# Antibody interface mutations against a bacterial KTSC domain-containing protein

Target, a KTSC domain-containing protein: MNMIKVESSNLESVGYEDSQNELYVEFKHGGTYKYLNVDKGIYDNLLIAESKGKFFDQNIKKAGYKYTKI

Starting antibody Fv, numbered sequentially along each chain: VH: EVQLQQSGPELVKPGASVKISCKASGYTYTSYPSHWVKQSHGKSLEWVGYTRSVTGSTGYNQKFKSKATLTLDNSSRTAYMELRSLTSEDSAVYYCVREVLTEPNWYFAYWGQGTTLTVSS VL: DIKMTQSPSSMYASLGERVTITCKASQGIDEFLSWFQQKPGKSPKTLIYRASNLADGVPSRFSGSGSGQDYSLTISSLEYEDMGIYYCLQDYGNSYTFGAGTKLELK

The two are predicted to dock like this:
Amino acid sequence: MNMIKVESSNLESVGYEDSQNELYVEFKHGGTYKYLNVDKGIYDNLLIAESKGKFFDQNIKKAGYKYTKI
Amino acid sequence: EVQLQQSGPELVKPGASVKISCKASGYTYTSYPSHWVKQSHGKSLEWVGYTRSVTGSTGYNQKFKSKATLTLDNSSRTAYMELRSLTSEDSAVYYCVREVLTEPNWYFAYWGQGTTLTVSS
Amino acid sequence: DIKMTQSPSSMYASLGERVTITCKASQGIDEFLSWFQQKPGKSPKTLIYRASNLADGVPSRFSGSGSGQDYSLTISSLEYEDMGIYYCLQDYGNSYTFGAGTKLELK
């Protein structure tokens, strides 16, 4: 699983683990988080979103995915 | 305080469909995931699935994927579960549940009062 | 699906007793486990989430612990109002699963 640097005021990098459907999000100021049971399509849409921070907030943070700080 | 009010009991014949509603009042939690839980024989609990308010996306327990259709009407703050091709095995109490985000994670915070479904030939 | 094995299926206990109920998952669930109480004729009520976090309004005599596959709910001193059925739930997997329940009855 590779982390991809993204252009965002809040996000440093993101990654996805296909075998477990896990989304990884590294924040510029807050560490790295693993989100469980996230469909690949959500990750793909995050990568192409105009505002990745807004996309993350609406579609991941507030969507009810369980998460762990790593 | 959020309160979840479910539609009343249903008595239906095999082969029919039924649509159970769950209306939220109190706080405005239209953006939080709605879940449904089946309780059989006053005991056995099974997770049916969820609807996410913000995206409208749904997820299902594989056992219920061909049985249930979950929808949400944000304007009325009402979640719906439609059960189709009913058999006696579908007789149960069905609960709606809303998750709330708190430290350190989401959890099942608010439960509806339950809707009793009886499928009788 | 992740299977939850809850023990015991029922038990009797006296007021003031320390009560422990367990759930074992068929795989590690990284503390994504909740405990619920259901009284006769009522909806379930959440007691514990993420293995050890007390839900709002739940008395401090309730506590949860565990890691990996093995989890416990403890009532430090049983009160009359604690009678009912207790369930665990794993919310780690794609499909959430409940334990079979533990009926707690007064001796």

All structures and binding outcomes here came from computer models of the interface, and none was measured.

## The surface around target Lys66

Round 1 changed H:Trp106 to Asp (H: and L: mark the antibody's heavy and light chains; unprefixed residues are the target's). This CDR-H3 tryptophan lay against Lys62, Gly64 and Lys66, and its backbone hydrogen-bonded to Lys66. The mutation was predicted to be deleterious, so the starting design remained the parent, the best design so far. No reliable pose emerged. A small carboxylate probably could not replace the broad ring, even near lysines.

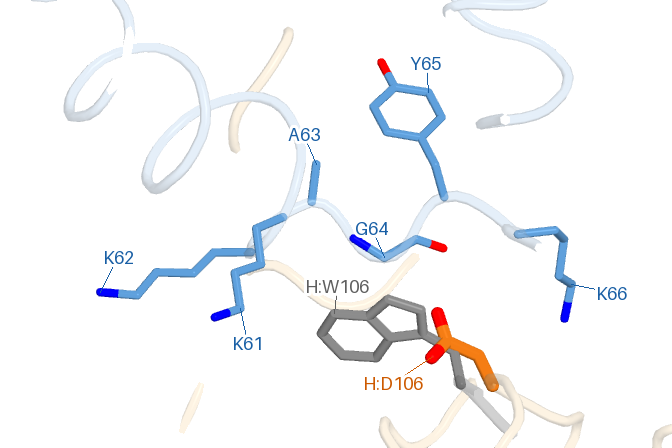
H:Trp106 to Asp beside target Lys61 through Lys66, with the old side chain gray, the new one orange and target residues blue. Dashes in these pictures mark polar contacts in a single prediction; the text follows the consensus of the predictions, so the two can differ.

Round 2 combined H:Tyr29 to Phe and H:Pro33 to Tyr in CDR-H1. The tyrosine had no consistent target contact, and the proline grazed Ala63 and Gly64. The pair was computed to be unfavorable. The binding geometry became uncertain, and neither mutation could be singled out.

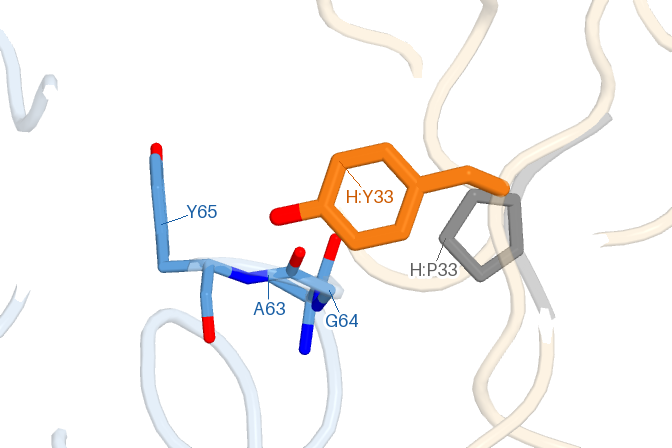
H:Pro33 to Tyr, overlaid on the parent's pose, near target Ala63, Gly64 and Tyr65.

Round 3 took L:Tyr92 to Trp. This CDR-L3 tyrosine packed against Leu36, while its backbone hydrogen-bonded to Asn37. The variant was expected to be a weaker binder. It could not be placed with confidence, perhaps because the larger ring fitted poorly.

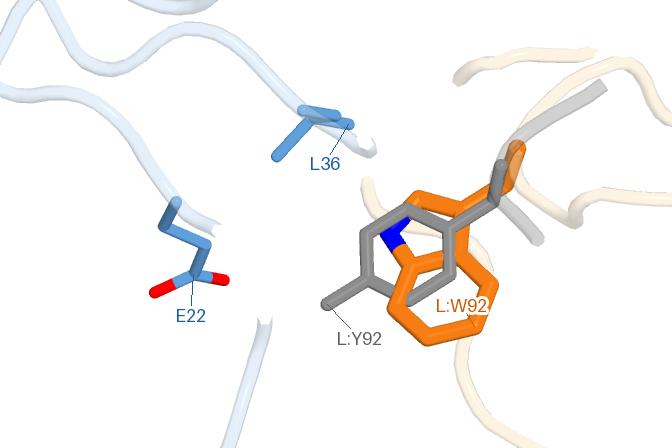
L:Tyr92 to Trp near target Glu22 and Leu36.

In round 4, L:Asp91 to Val replaced a residue that packed against Lys66 and formed a salt bridge with it. The change was predicted to be neutral and was not kept. Valine retained the packing, L:Tyr96 gained a hydrogen bond to Lys66, and H:Trp106 lost its backbone bond. The new bond and the acidic H:Glu99 may have covered for the missing charge.

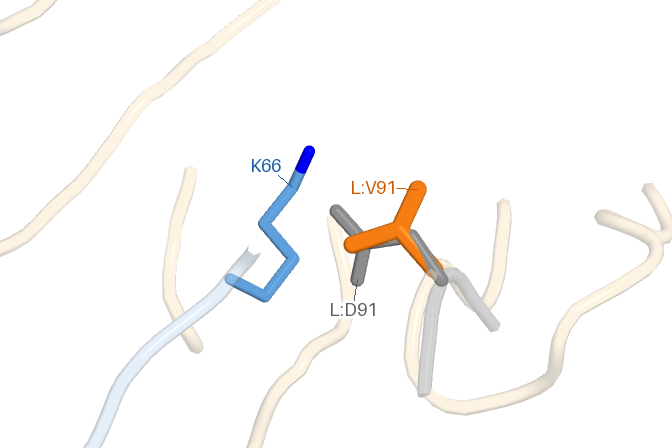
L:Asp91 to Val beside target Lys66.

Round 5 changed H:Ser31 to Lys, at a CDR-H1 position that only brushed Lys62. This was computed to be favorable, and the variant became the parent. The lysine made equally little contact, so the contacts did not explain the gain.

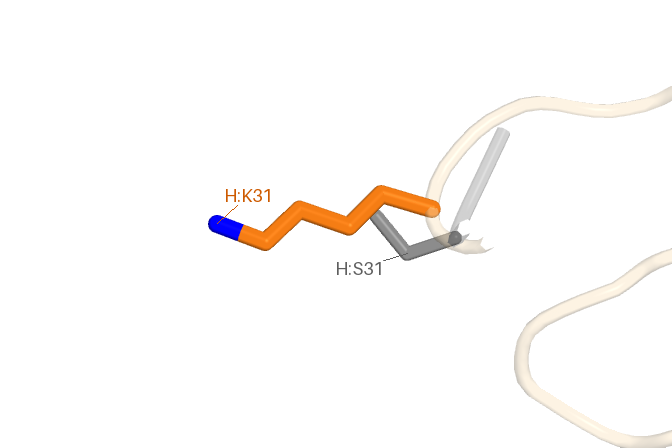
H:Ser31 to Lys, with no target residue close enough to be drawn.

Round 6 paired H:Tyr107 to Ser with L:Tyr92 to Ser. The first ring skimmed Lys66, and the second covered Leu36. Together the mutations were predicted to destabilize the complex greatly. No dependable pose was found; removing both rings may have cost target packing as well as support for the loops.

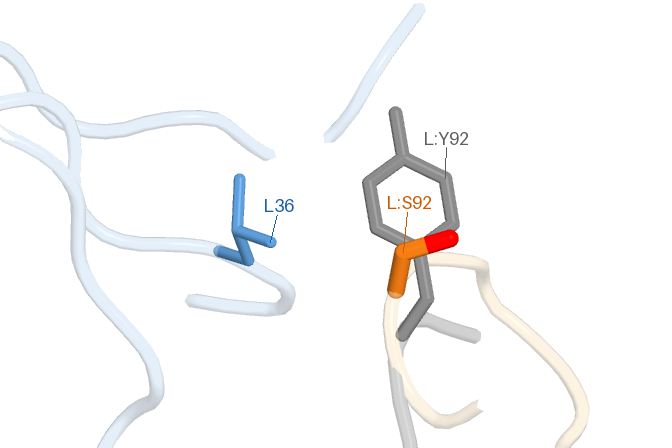
L:Tyr92 to Ser near target Leu36.

## The CDR-H3, CDR-L3 and CDR-H2 loops

Round 7 introduced H:Val100 to Ile, H:Glu103 to Pro and L:Asn94 to Leu. Only the asparagine had steadily touched the target, at Asn37. The variant was expected to be a stronger binder, and all three mutations were carried forward.

L:Leu94 packed against Gln20 and Asn21, H:Pro103 grazed Tyr67, and H:Ile100 made no steady contact. H:Trp106 gained packing with Tyr67, L:Phe32 reached Thr68, and L:Tyr92 hydrogen-bonded to Lys34. Meanwhile Tyr67 lost its packing with H:Leu101 and its hydrogen bonds with H:Pro104 and H:Asn105. Better packing or a stiffer CDR-H3 may have helped, but no mutation's share was isolated.

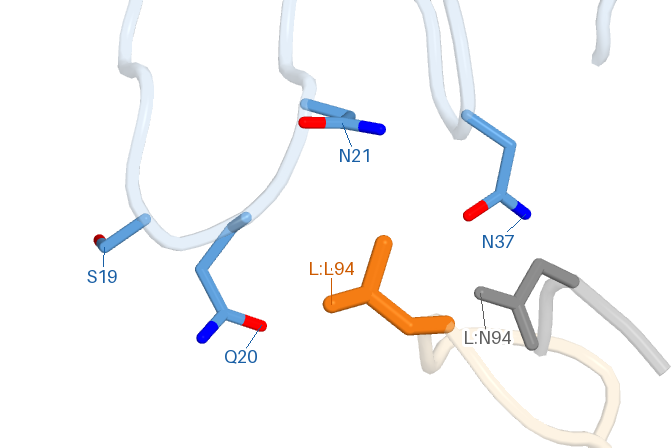
L:Asn94 to Leu near target Ser19, Gln20, Asn21 and Asn37.

Round 8 tried H:Arg52 to Gln, L:Tyr92 to Ile and L:Tyr96 to Asp. The CDR-H2 arginine hydrogen-bonded to the Ala63 backbone and lay against Tyr65. L:Tyr92 engaged Lys34 and Leu36, and L:Tyr96 hydrogen-bonded to Lys66. The set was computed to be highly unfavorable. The model settled on no trustworthy arrangement, plausibly because separate anchors were disturbed at once.

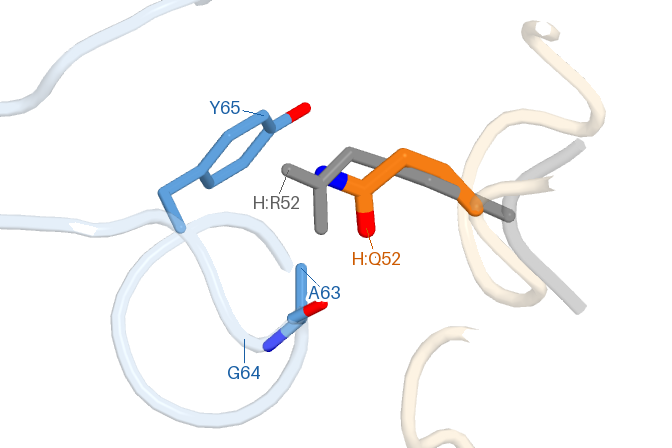
H:Arg52 to Gln near target Ala63, Gly64 and Tyr65.

Round 9 brought together H:Pro104 to Trp, H:Trp106 to Pro and L:Leu94 to His. The original residues packed against Tyr67, Tyr65 through Tyr67, and Gln20 and Asn21, respectively. A much weaker binder was expected. H:Trp104 scarcely reached Tyr67, H:Pro106 met Gly64 and bonded to Lys66 through its backbone, and L:His94 touched Asn21 and hydrogen-bonded to Asn37. H:Asn105 regained its bond to Tyr67, but L:Tyr92 and L:Tyr96 lost theirs to the lysines. The new hydrogen bonds apparently could not offset these losses and the reduced packing.

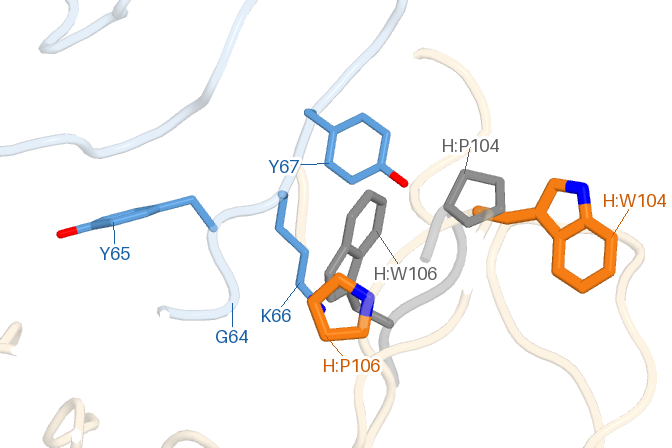
H:Trp106 to Pro and H:Pro104 to Trp beside target Gly64 through Tyr67.

In round 10 the mutations were H:Arg52 to Ile, H:Leu101 to Trp and H:Trp106 to Gln. These positions had contacted Ala63 and Tyr65, Gly64, and Tyr65 through Tyr67, respectively. The combination was predicted to be severely deleterious. Its pose was unresolved, and the new tryptophan seemingly did not compensate for what was removed.

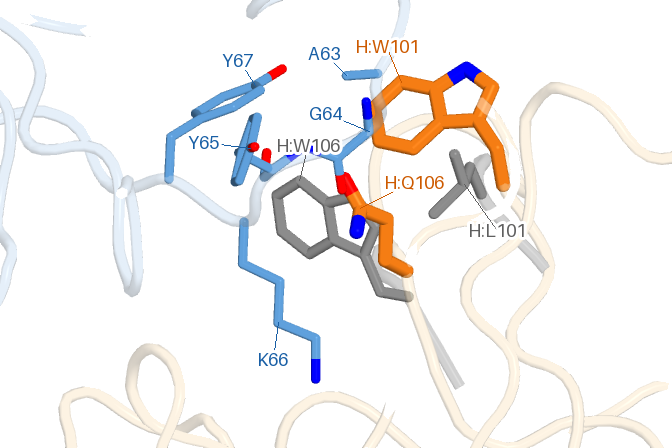
H:Trp106 to Gln and H:Leu101 to Trp, overlaid on the parent's pose, beside target Ala63 through Tyr67.

Round 11 changed L:Leu94 to Phe, where leucine rested on Gln20 and Asn21. This was predicted to destabilize the complex. Phenylalanine kept only the Asn21 contact, suggesting that a flat ring followed this loop less well.

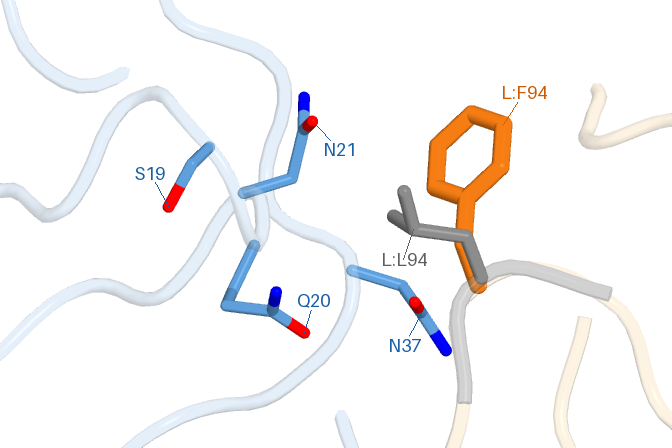
L:Leu94 to Phe near target Ser19, Gln20, Asn21 and Asn37.

Round 12 tested H:Arg52 to Glu alone, at the contact with Ala63 and Tyr65. It was computed to be unfavorable. Glutamate made no lasting contact. The light chain also lost contacts with Asn37, Lys66 and Thr68, although L:Asp30 picked up Thr68. Arginine's reach and ability to donate hydrogen bonds probably mattered, since a backbone carbonyl needs a donor.

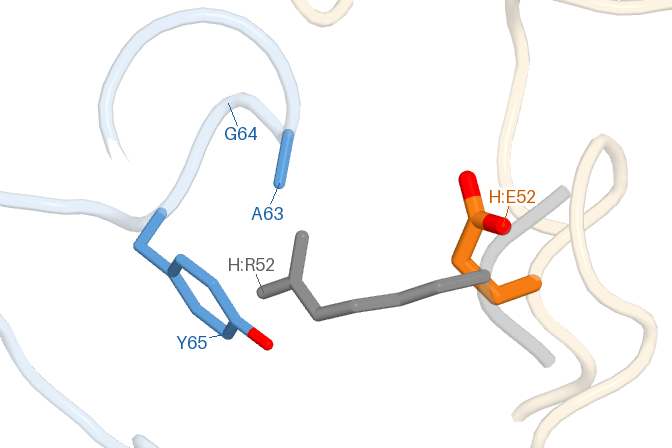
H:Arg52 to Glu near target Ala63, Gly64 and Tyr65.

Round 13 combined H:Glu99 to Tyr, H:Pro104 to Val and L:Leu94 to Tyr. The glutamate formed a salt bridge with Lys66, the proline packed against Tyr67, and the leucine against Gln20 and Asn21. The variant was expected to be a far weaker binder, and its placement was uncertain. Losing the charge pair may have contributed, though this was not tested separately.

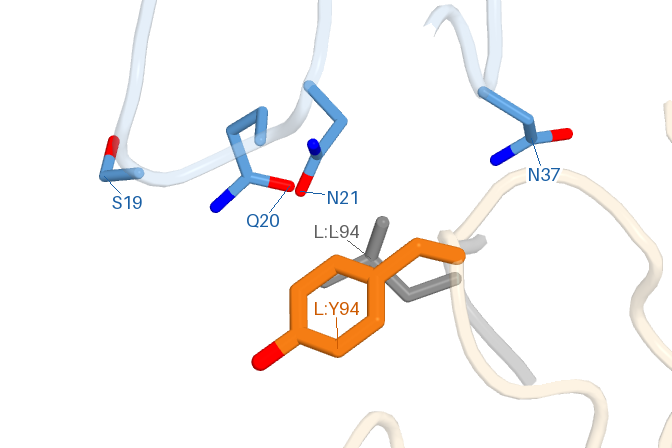
L:Leu94 to Tyr near target Ser19, Gln20, Asn21 and Asn37.

## The light-chain side and the target helix

Round 14 took L:Tyr92 to Arg, replacing the side chain that hydrogen-bonded to Lys34 and covered Leu36. The mutation was predicted to be deleterious. Arginine still packed against Leu36 and formed a salt bridge with Glu22, but it sat close to the positive Lys34. Repulsion there probably outweighed the new pairing.

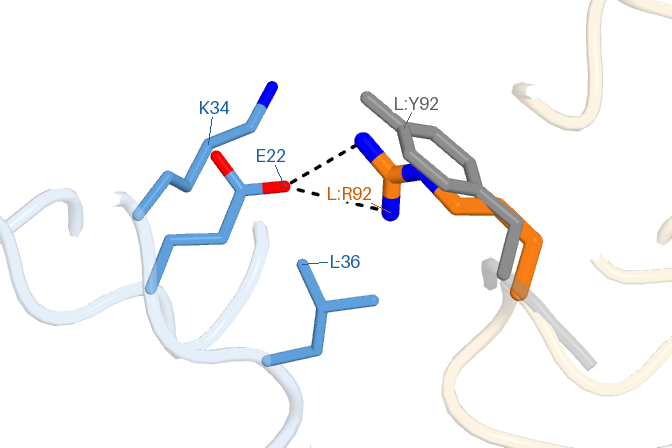
L:Tyr92 to Arg among target Glu22, Lys34 and Leu36.

Round 15 paired L:Arg50 to Tyr with L:Gly93 to Arg. The CDR-L2 arginine brushed Tyr67 and Thr68, and the glycine's backbone hydrogen-bonded to Asn37. The pair was predicted to stabilize the complex greatly, giving a new parent.

L:Tyr50 only grazed Thr68, whereas L:Arg93 packed against Gln20, hydrogen-bonded to it and formed a salt bridge with Glu22. CDR-H3 regained contacts with Lys66 and Tyr67, while L:Tyr92 lost Lys34 and L:Leu94 lost Asn21. The contacts pointed toward L:Arg93, but this round could not separate the mutations.

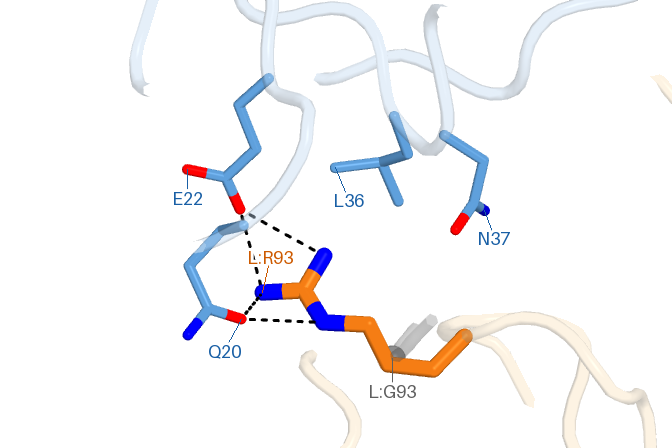
L:Gly93 to Arg near target Gln20, Glu22, Leu36 and Asn37.

Round 16 made H:Val54 to Ser and L:Arg93 to Leu. The valine packed against helix residues Lys62 and Ala63, and the arginine held Gln20 and Glu22. This was computed to be strongly unfavorable. Serine merely skimmed the helix, and leucine just brushed Asn37, so both losses may have counted.

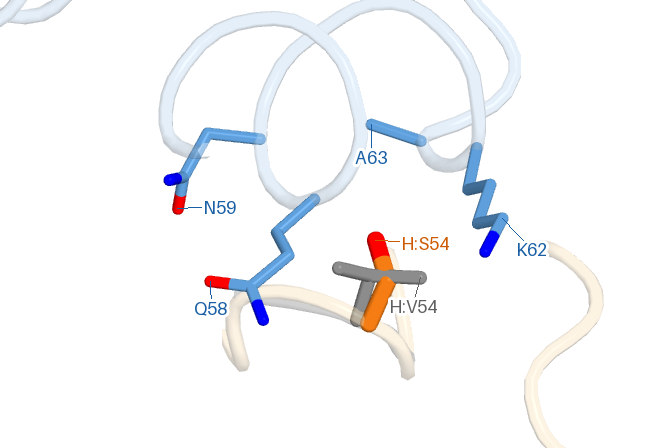
H:Val54 to Ser near target Gln58, Asn59, Lys62 and Ala63.

Round 17 returned L:Arg93 to Gly, removing the side chain at Gln20 and Glu22 while keeping L:Tyr50. The reversion was predicted to be highly deleterious. Glycine recovered its backbone bond to Asn37, but L:Tyr92 lost its own. This isolated the arginine as a major contributor, probably through its salt bridge and hydrogen bond.

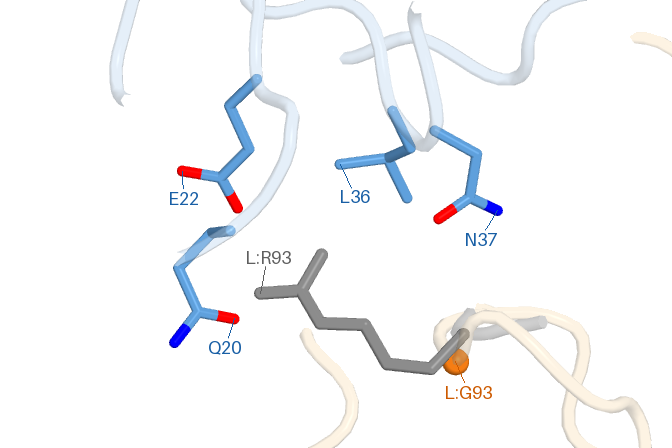
L:Arg93 to Gly near target Gln20, Glu22, Leu36 and Asn37.

Round 18 changed L:Tyr92 to Asp, at the contact with Leu36 and Asn37. A much weaker binder was expected. The backbone bond to Asn37 survived, but the Leu36 packing vanished, as did the packing of L:Arg93 against Gln20. A short acid was probably a poor partner for nonpolar Leu36, with Glu22 nearby.

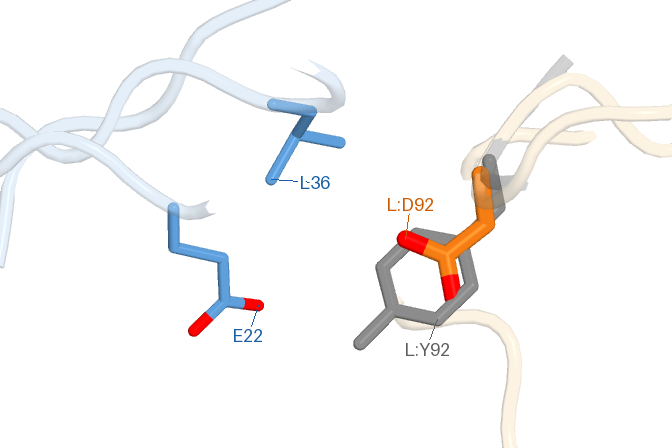
L:Tyr92 to Asp near target Glu22 and Leu36.

## The whole interface

The best design came from round 15 and was expected to be a far stronger binder than the start. It carried H:Lys31, H:Ile100, H:Pro103, L:Tyr50, L:Arg93 and L:Leu94, and its interface was modeled with confidence.

Final sequence: VH: EVQLQQSGPELVKPGASVKISCKASGYTYTKYPSHWVKQSHGKSLEWVGYTRSVTGSTGYNQKFKSKATLTLDNSSRTAYMELRSLTSEDSAVYYCVREILTPPNWYFAYWGQGTTLTVSS VL: DIKMTQSPSSMYASLGERVTITCKASQGIDEFLSWFQQKPGKSPKTLIYYASNLADGVPSRFSGSGSGQDYSLTISSLEYEDMGIYYCLQDYRLSYTFGAGTKLELK

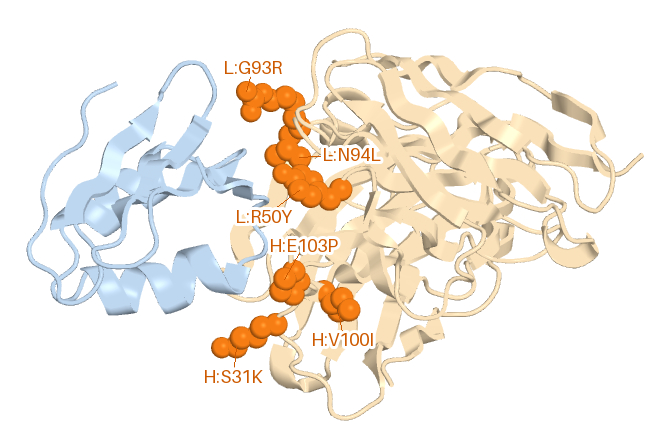
The final complex, with the target pale blue, the antibody pale orange and side chains that differ from the start as orange spheres.

On the heavy chain, the predictions favored a broad aromatic at H:106, across Lys62, Gly64, Lys66 and Tyr67, and a long hydrogen-bond donor, H:Arg52, at the Ala63 and Gly64 backbone. Lys66 paired with H:Glu99 and L:Asp91, although valine was tolerated at L:91 in the starting design. Lysine was preferred to serine at H:31 for no evident reason.

On the light chain, they favored arginine at L:93, reaching Gln20 and Glu22, tyrosine at L:92 against Leu36, and leucine over phenylalanine at L:94. They argued against acids at H:52, H:106 or L:92, against extra bulk at L:92, and against gaining a salt bridge by placing a positive charge beside Lys34.